A surface that mixes hydrophobic side chains with many charged ones poses an awkward chemical problem: a binder has to cover the nonpolar patches without stranding the neighbouring charges away from water. The target here was a plasmid stabilization protein from Cyanophyceae, and the site spanned its N-terminal strand and adjacent helices. The binder was a nanobody. All structures and changes in binding described here were computed, and none was measured.

Target sequence: MQVEFRKTFKQDLRDIKDRKVLERIRAAIEEVENASSLLSVANVKSIQGHVGYYRIRIGDFRLGLYLDKSVVAFVRVLHRKEMYRYFP

Starting nanobody: QVQLQESGGGLVQPGGSLTLSCAASGYTDSILVMGWFRQAPGKENEGVAAINVLFGITTYADSVKGRFTISRDNAKDTVYLRMNSLKPEDTAIYYCASKDSLLSPLTQFKYWGQGTQVTVSS

Here is the predicted structure of the unmutated complex.
């Protein structure tokens, strides 16, 4: 699937210093790019009440995604305690 | 839908310095890697330096390590190539390129600038 990265996602990434978490985020981006369907990606779930919005679980972090046709936008990467407050 | 515009090329003496700029416009949210390539007369296009615009990870050709530095300004969708200690063998047309994929090395750079001439001679 084609991927894109919102400025908010780029900002969130700068705040993450854990190298292992960053590597898992990079691997998740590659998995999404390589996938033919977002639901086939590991640890993905849709967000209740928000059509087209998904999240991927990476330890204590969550990737916030938006799917429009076949393009996946990476919108946020937040700690799980903050995800529901700021995403979507 | 990505456009790349290089600037900063010119004539410089051996040991001199130049800084190249590459401004990206259009659908820049898809850009993942930006890089510099060069082509000297009669030679194949070769990679010089690249930067992952998300993670800031840089790579360099062995021939330029310690002399060239790639950097980014994400607010302006611009990357820079600072070239120090220039040698006559650095003479080439320098191209900016962008890549919207992290997939294997077989994924080529998709968008290319028009190039800027760098000439290093006495």

Residues are numbered sequentially along each chain, without an antibody numbering scheme. In the starting model, the binder's CDR1 lay against the target's strand, where Asp29 made a backbone hydrogen bond to target Phe5. CDR2 covered a hydrophobic patch on the helices, and CDR3 sat around target Glu33. Every swap was made in the binder, on the best sequence so far, which I call the working design.

The first design was Phe55Ser/Asp100Gln/Ser101Thr. Phe55, in CDR2, had packed against target Leu13, Leu22, Ile25, Arg26 and Ile29, while in CDR3 Asp100 grazed target Glu33 and Ser101 hydrogen-bonded to it. Against the target, this variant was predicted to perform far worse than the working design. No reliable pose emerged. Stripping an aromatic ring from so hydrophobic a patch was the obvious suspect, though the three swaps could not be separated.

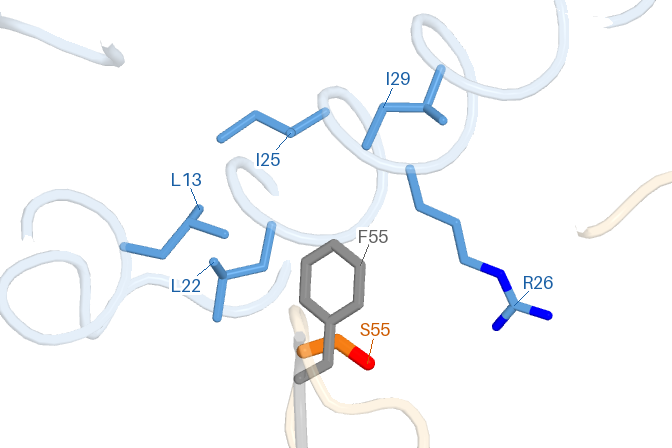
Phe55Ser near target Leu13, Leu22, Ile25, Arg26 and Ile29, with the old side chain gray, the new one orange and the target's residues blue. Each close-up shows one of several predicted models, with close polar atoms joined by dashes; a bond that most other predictions lack is treated as absent in the text.

Leu54Ser changed the neighbouring CDR2 residue, which had rested on target Phe5, Lys10 and Leu13. The binder with this swap was computed to fall far short of the working design, and it could not be placed with confidence. A small, polar serine presumably could not cover the ring of Phe5, the side chain of Leu13 and the aliphatic stem of Lys10.

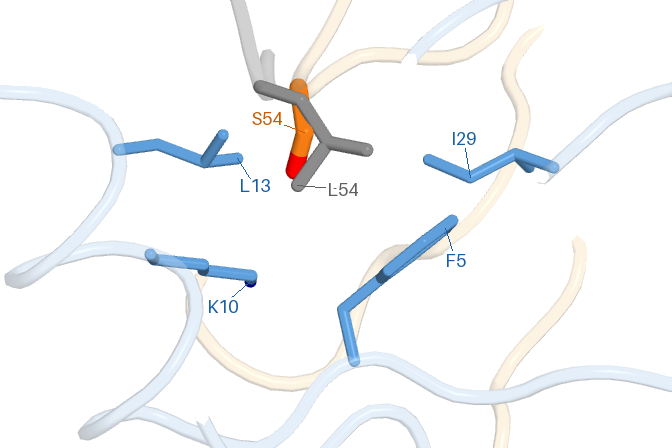
Leu54Ser with target Phe5, Lys10, Leu13 and Ile29.

In Ser30Phe/Ser101Asp/Leu103Val, the CDR1 serine had only brushed target Val3 and Glu4, Ser101 had bonded to Glu33, and Leu103 in CDR3 had leaned on Glu33 and Asn34. According to the prediction, this variant bound worse than the working design. Its pose was again uncertain. Aspartate would put a negative charge beside the target's glutamate, but crowding at 30 or the shorter side chain at 103 could also have contributed.

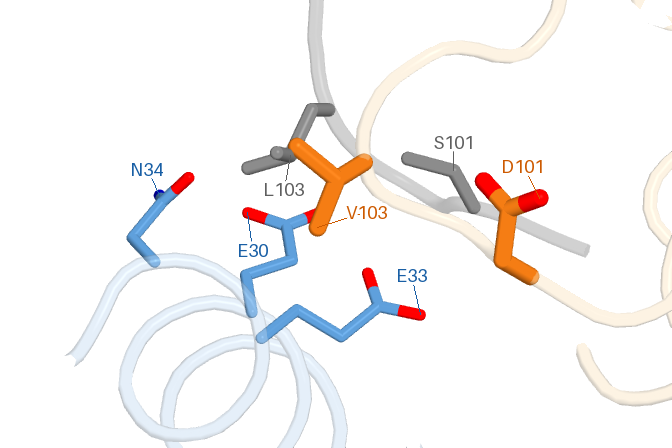
Leu103Val and Ser101Asp beside target Glu30, Glu33 and Asn34.

Phe55Tyr added just a hydroxyl to the ring that sat among target Leu13, Leu22, Ile25, Arg26 and Ile29. Its modelled performance against the target was worse than the working design's, with no dependable pose to inspect. I inferred that this largely nonpolar hollow offered the hydroxyl too little room or no hydrogen-bonding partner.

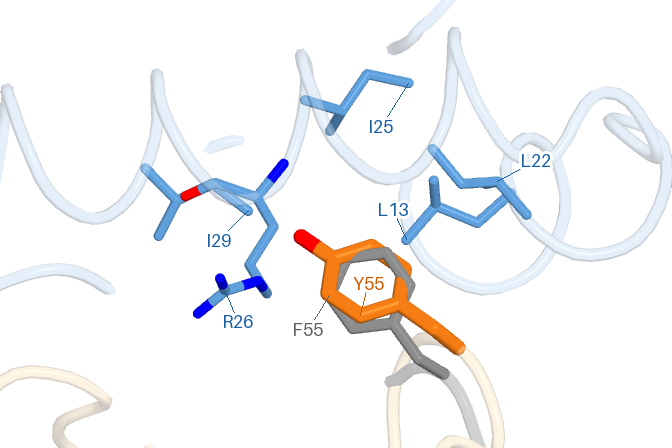
Phe55Tyr among target Leu13, Leu22, Ile25, Arg26 and Ile29.

Leu32Ala trimmed a CDR1 side chain that had packed on target Phe5. The binder carrying it was predicted to outbind the working design by a wide margin, and took its place. Ala32 scarcely reached Phe5, while the binder's Leu103 picked up packing on target Glu30. Perhaps the leucine had been a wedge, and removing it let the loops settle closer, although the contacts alone did not explain so large a gain.

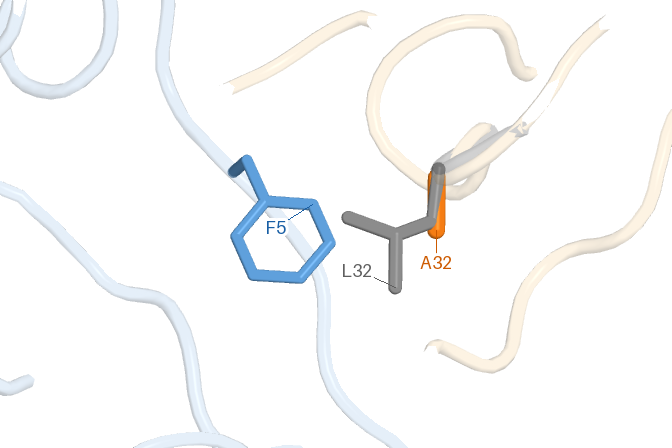
Leu32Ala next to target Phe5.

Leu54Ile/Ser101Gly altered both the leucine lying on target Phe5, Lys10 and Leu13 and the serine bonded to Glu33. By the prediction, this variant bound better, and it became the working design. Ile54 kept Phe5 and Lys10 but let go of Leu13. Gly101 made only glancing contact with target Val3 and Glu33, and the backbone of Leu103 gained a hydrogen bond to Glu33. Isoleucine preserved the hydrophobic character at 54, and glycine may have let the CDR3 main chain approach the glutamate, but neither swap was tested alone.

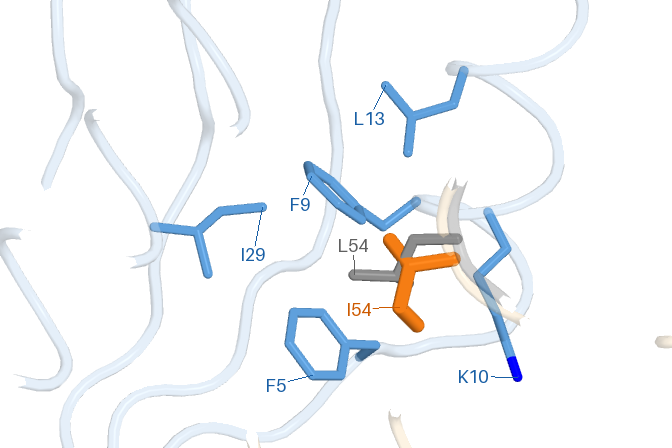
Leu54Ile with target Phe5, Phe9, Lys10, Leu13 and Ile29.

Gly101Asn put a side chain on the glycine that skimmed target Val3 and Glu33. Against the target, the variant was expected to perform far worse than the working design. Asn101 made only faint contact with Glu33. Elsewhere, the binder's Leu102 came off target Glu30, and Asp29 lost a salt bridge it had by then formed with target Arg6. The loop probably needed the small size or backbone freedom of glycine to hold its position.

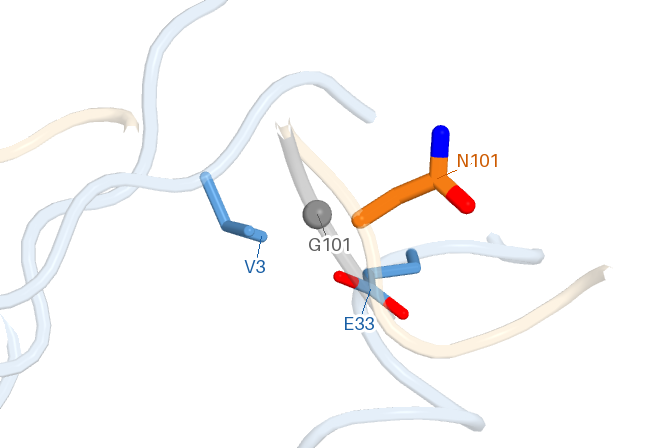
Gly101Asn near target Val3 and Glu33.

Asp29Arg/Phe55Asp/Leu102Arg involved all three CDRs. Asp29 had lain along target Glu4 and Phe5 and paired with Arg6, Phe55 had filled its hydrophobic hollow, and Leu102 had packed on Ile29 and Glu30 while its backbone bonded to Glu33. This binder was predicted to underperform the working design severely, and no convincing complex was obtained. Two nonpolar contacts had become charged and a positive charge now stood near target Arg6, any of which might have been enough.

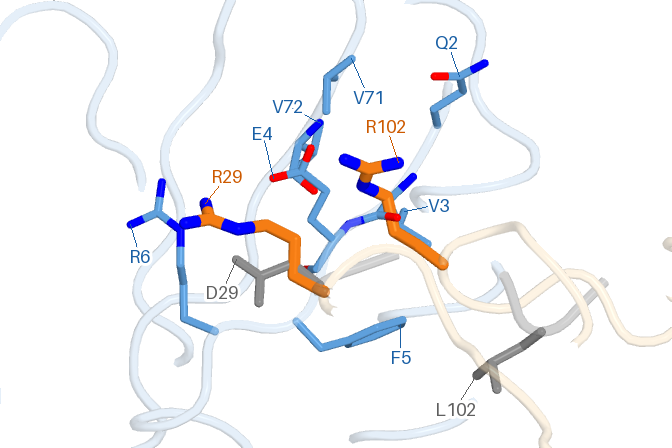
Leu102Arg and Asp29Arg, with the variant laid onto the earlier design's pose, and target residues including Val3, Glu4, Phe5 and Arg6.

Ser30Asp/Leu103Val replaced a serine lightly touching target Val3, Glu4 and Phe5, and a leucine packed on Glu30, Glu33 and Asn34. According to the calculation, it bound far worse than the working design. Val103 kept all of the leucine's partners, but Asp30 no longer reached Phe5, and Asp29 lost both its packing on Phe5 and its bridge to Arg6. That pointed tentatively to CDR1, where a further carboxylate near the binder's Asp29 and the target's Glu4 may have been repelled.

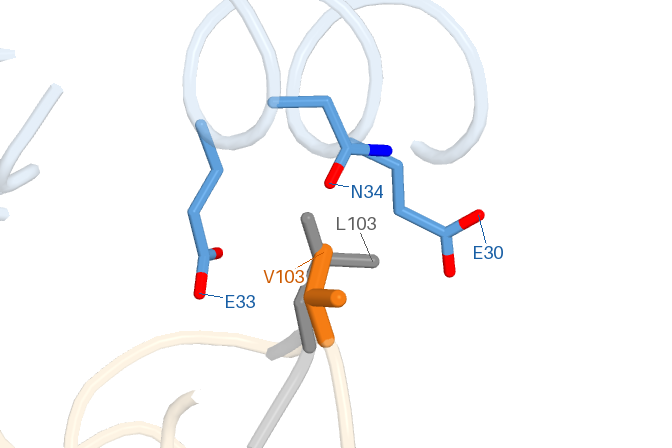
Leu103Val against target Glu30, Glu33 and Asn34.

Asp100Pro changed a CDR3 residue that by now had no lasting contact with the target. The variant's predicted performance was on par with the working design, which stayed as it was. Proline made no steady contact either, and a like-charge approach between binder Arg72 and target Arg14 disappeared. The loop apparently tolerated a more rigid backbone here and did not need the charge.

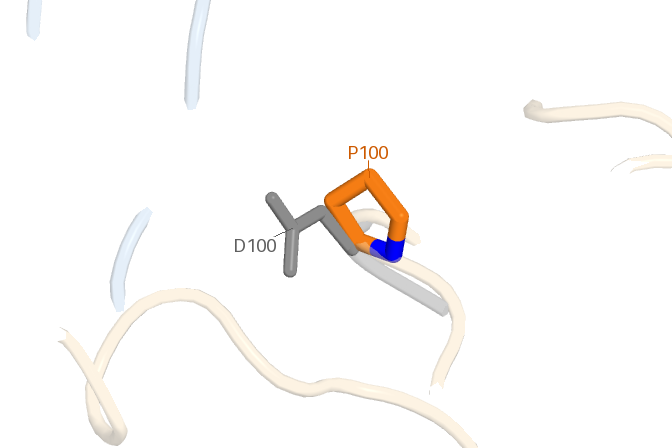
Asp100Pro, with no target residue close enough to be drawn.

Asp100Pro/Leu103Ala combined that swap with truncation of the leucine on target Glu30, Glu33 and Asn34. This binder roughly matched the working design in the prediction and was not adopted. Ala103 kept its packing and backbone hydrogen bond at Glu33 but gave up the other partners. The Arg72 approach to Arg14 vanished again, as did the Asp29 bridge to Arg6 and the packing of Leu102 on Glu30. In this background, the main chain at 103 seemed to matter more than the side chain.

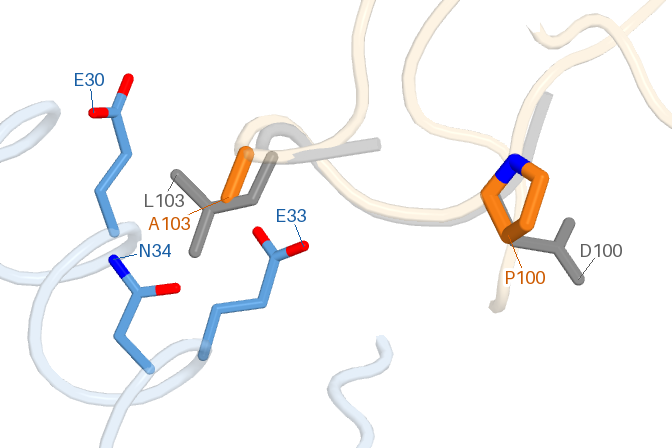
Leu103Ala and Asp100Pro, with target Glu30, Glu33 and Asn34.

Tyr27Lys replaced a CDR1 tyrosine that both packed on and hydrogen-bonded to target Glu4. According to the prediction, it bound about as well as the working design, so the tyrosine stayed. Lys27 found no stable partner, despite the nearby acid. The tyrosine's contact was probably peripheral and worth little.

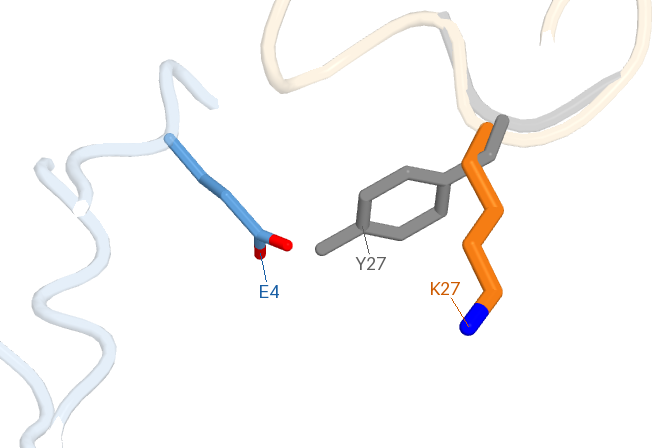
Tyr27Lys beside target Glu4.

Asn52Ile/Asp100Pro/Gln108Gly changed one CDR2 and two CDR3 residues, none in steady contact with the target. Against the target, this variant was predicted to perform better, and it became the working design. Ile52 just reached target Arg26, while Pro100 and Gly108 remained out of contact. Nearby, the binder's Ile57 now packed on Arg26 and Ile54 regained Leu13. Salt bridges from binder Asp29 to target Arg6 and from Asp77 to Lys7 were lost, along with the Arg72 approach to Arg14. A better-seated CDR2 was a plausible explanation. Proline alone had been neutral, but the contributions of Ile52 and Gly108 were never separated.

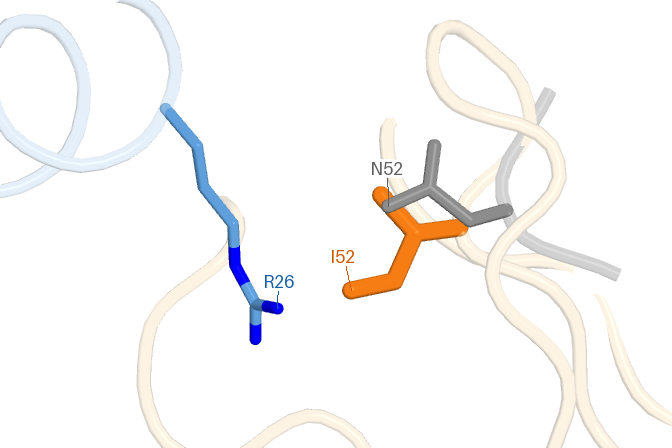
Asn52Ile near target Arg26.

Val53Ile/Leu103Ala enlarged a CDR2 valine with no regular target contact and shortened the leucine lying on Glu30, Glu33 and Asn34. The binder was computed to underperform the working design. Ile53 found no partner, Ala103 retained only its backbone bond to Glu33, and Ile57 slipped off Arg26. Unlike the earlier alanine at 103, this one did not even pack on Glu33, which may have been the cost.

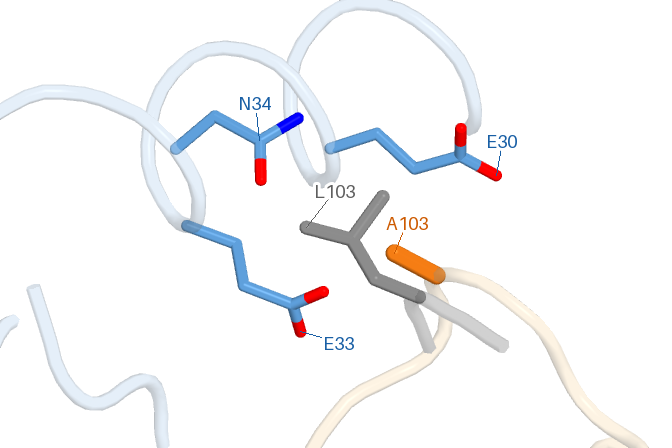
Leu103Ala beside target Glu30, Glu33 and Asn34.

Val53Ile/Leu102Ile/Leu103Ala made those swaps along with one at Leu102, which now packed on target Phe5, Ile29 and Glu30 and bonded to Glu33 through its backbone. By the prediction, this variant bound worse than the working design. Ile102 kept those contacts and added Arg26, but Ile53 stayed out of contact, Ala103 again held only its backbone bond, and Ile57 again left Arg26. The extra packing at 102 evidently did not compensate.

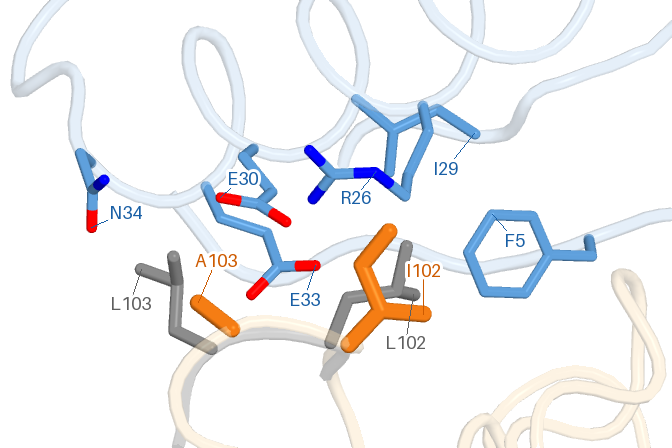
Leu102Ile and Leu103Ala with target Phe5, Arg26, Ile29, Glu30, Glu33 and Asn34.

Val53Ile/Leu102Ile changed the same noncontacting valine and the leucine on target Phe5, Ile29 and Glu30, leaving Leu103 in place. Its modelled performance was level with the working design, and it was not kept. Ile53 remained uninvolved, and Ile102 held Ile29, Glu30 and the Glu33 bond but not Phe5. Leu103 lost Asn34, while framework Asn74 gained a backbone hydrogen bond to target Arg14. Since the previous design differed only by Leu103Ala, the comparison indicated that the larger side chain mattered in this background, although it had been dispensable earlier.

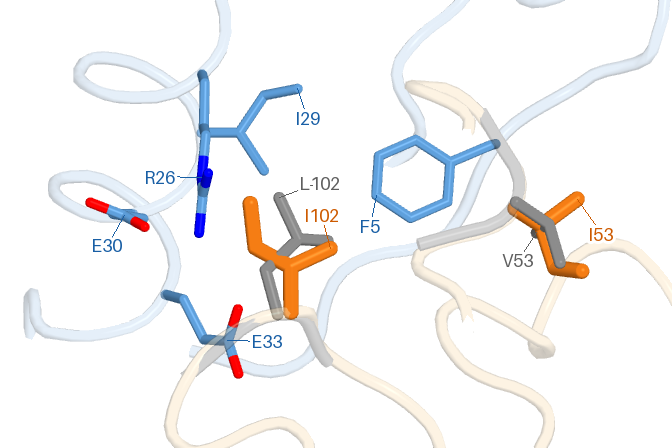
Leu102Ile and Val53Ile, with target Phe5, Arg26, Ile29, Glu30 and Glu33.

Leu102Ile was then made alone, at the position packed between target Phe5, Ile29 and Glu30. This binder was predicted to match the working design, which was retained. Isoleucine again gave up Phe5 and kept the rest, including the backbone bond to Glu33. Either aliphatic shape seemed adequate here.

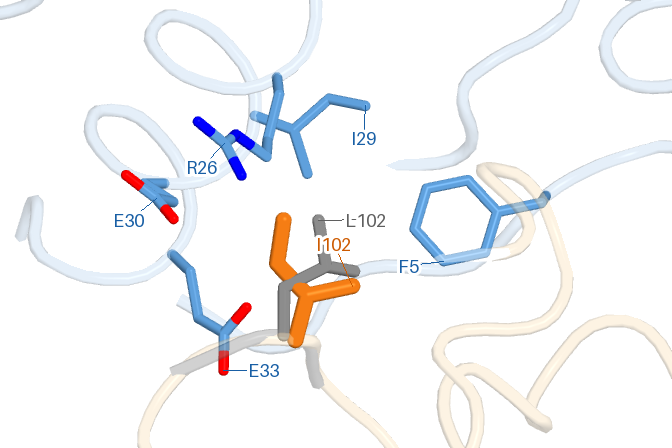
Leu102Ile among target Phe5, Arg26, Ile29, Glu30 and Glu33.

Ile31Gln/Gly101Arg replaced a CDR1 isoleucine that grazed target Phe5 and the glycine close to Val3 and Glu33. According to the prediction, the variant bound far worse than the working design, and it had no trustworthy pose. Arginine might look like a natural partner for Glu33, but the result with asparagine suggested there was little room for it. The polar swap at 31 may have added to the damage.

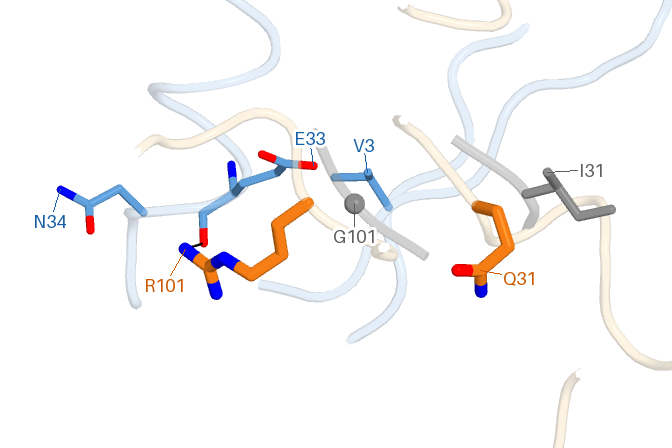
Gly101Arg and Ile31Gln, with target Val3, Glu33 and Asn34.

The best design overall was therefore the Asn52Ile/Asp100Pro/Gln108Gly variant, which also carried Leu32Ala and Leu54Ile/Ser101Gly. It was predicted to bind far better than the starting nanobody, with a confidently modelled interface that included a salt bridge from framework Asp77 to target Lys10.

Final sequence: QVQLQESGGGLVQPGGSLTLSCAASGYTDSIAVMGWFRQAPGKENEGVAAIIVIFGITTYADSVKGRFTISRDNAKDTVYLRMNSLKPEDTAIYYCASKPGLLSPLTGFKYWGQGTQVTVSS

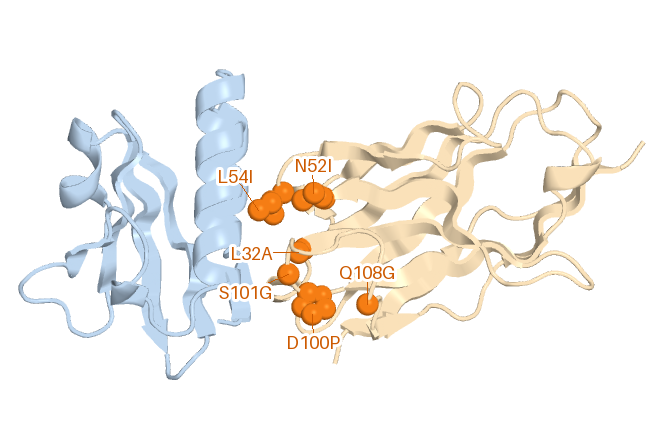
The whole final complex, with the target pale blue, the binder pale orange and the side chains that differ from the start as orange spheres.

For this target, the predictions favored a hydrophobic CDR2: phenylalanine at 55 against target Leu13, Ile25, Arg26 and Ile29, and an aliphatic residue at 54 over Phe5, Lys10 and Leu13, supported by Ile57 on Arg26. In CDR3 they favored leucine or isoleucine at 102 and leucine at 103, with both backbones hydrogen-bonded to target Glu33. Small residues suited the binder at 32 and 101, where alanine and glycine probably let the loops seat closely. Asp29 held its backbone bond to target Phe5 in the final model, whereas Tyr27 and the salt bridge to Arg6 appeared expendable. The changes to avoid, on these predictions, were polar groups at 54 or 55, even a tyrosine hydroxyl, and bulk at 32 or 101. Less certainly, because they were tested only in combination, the same went for arginine at 29 or 102 and a large or acidic residue at 30.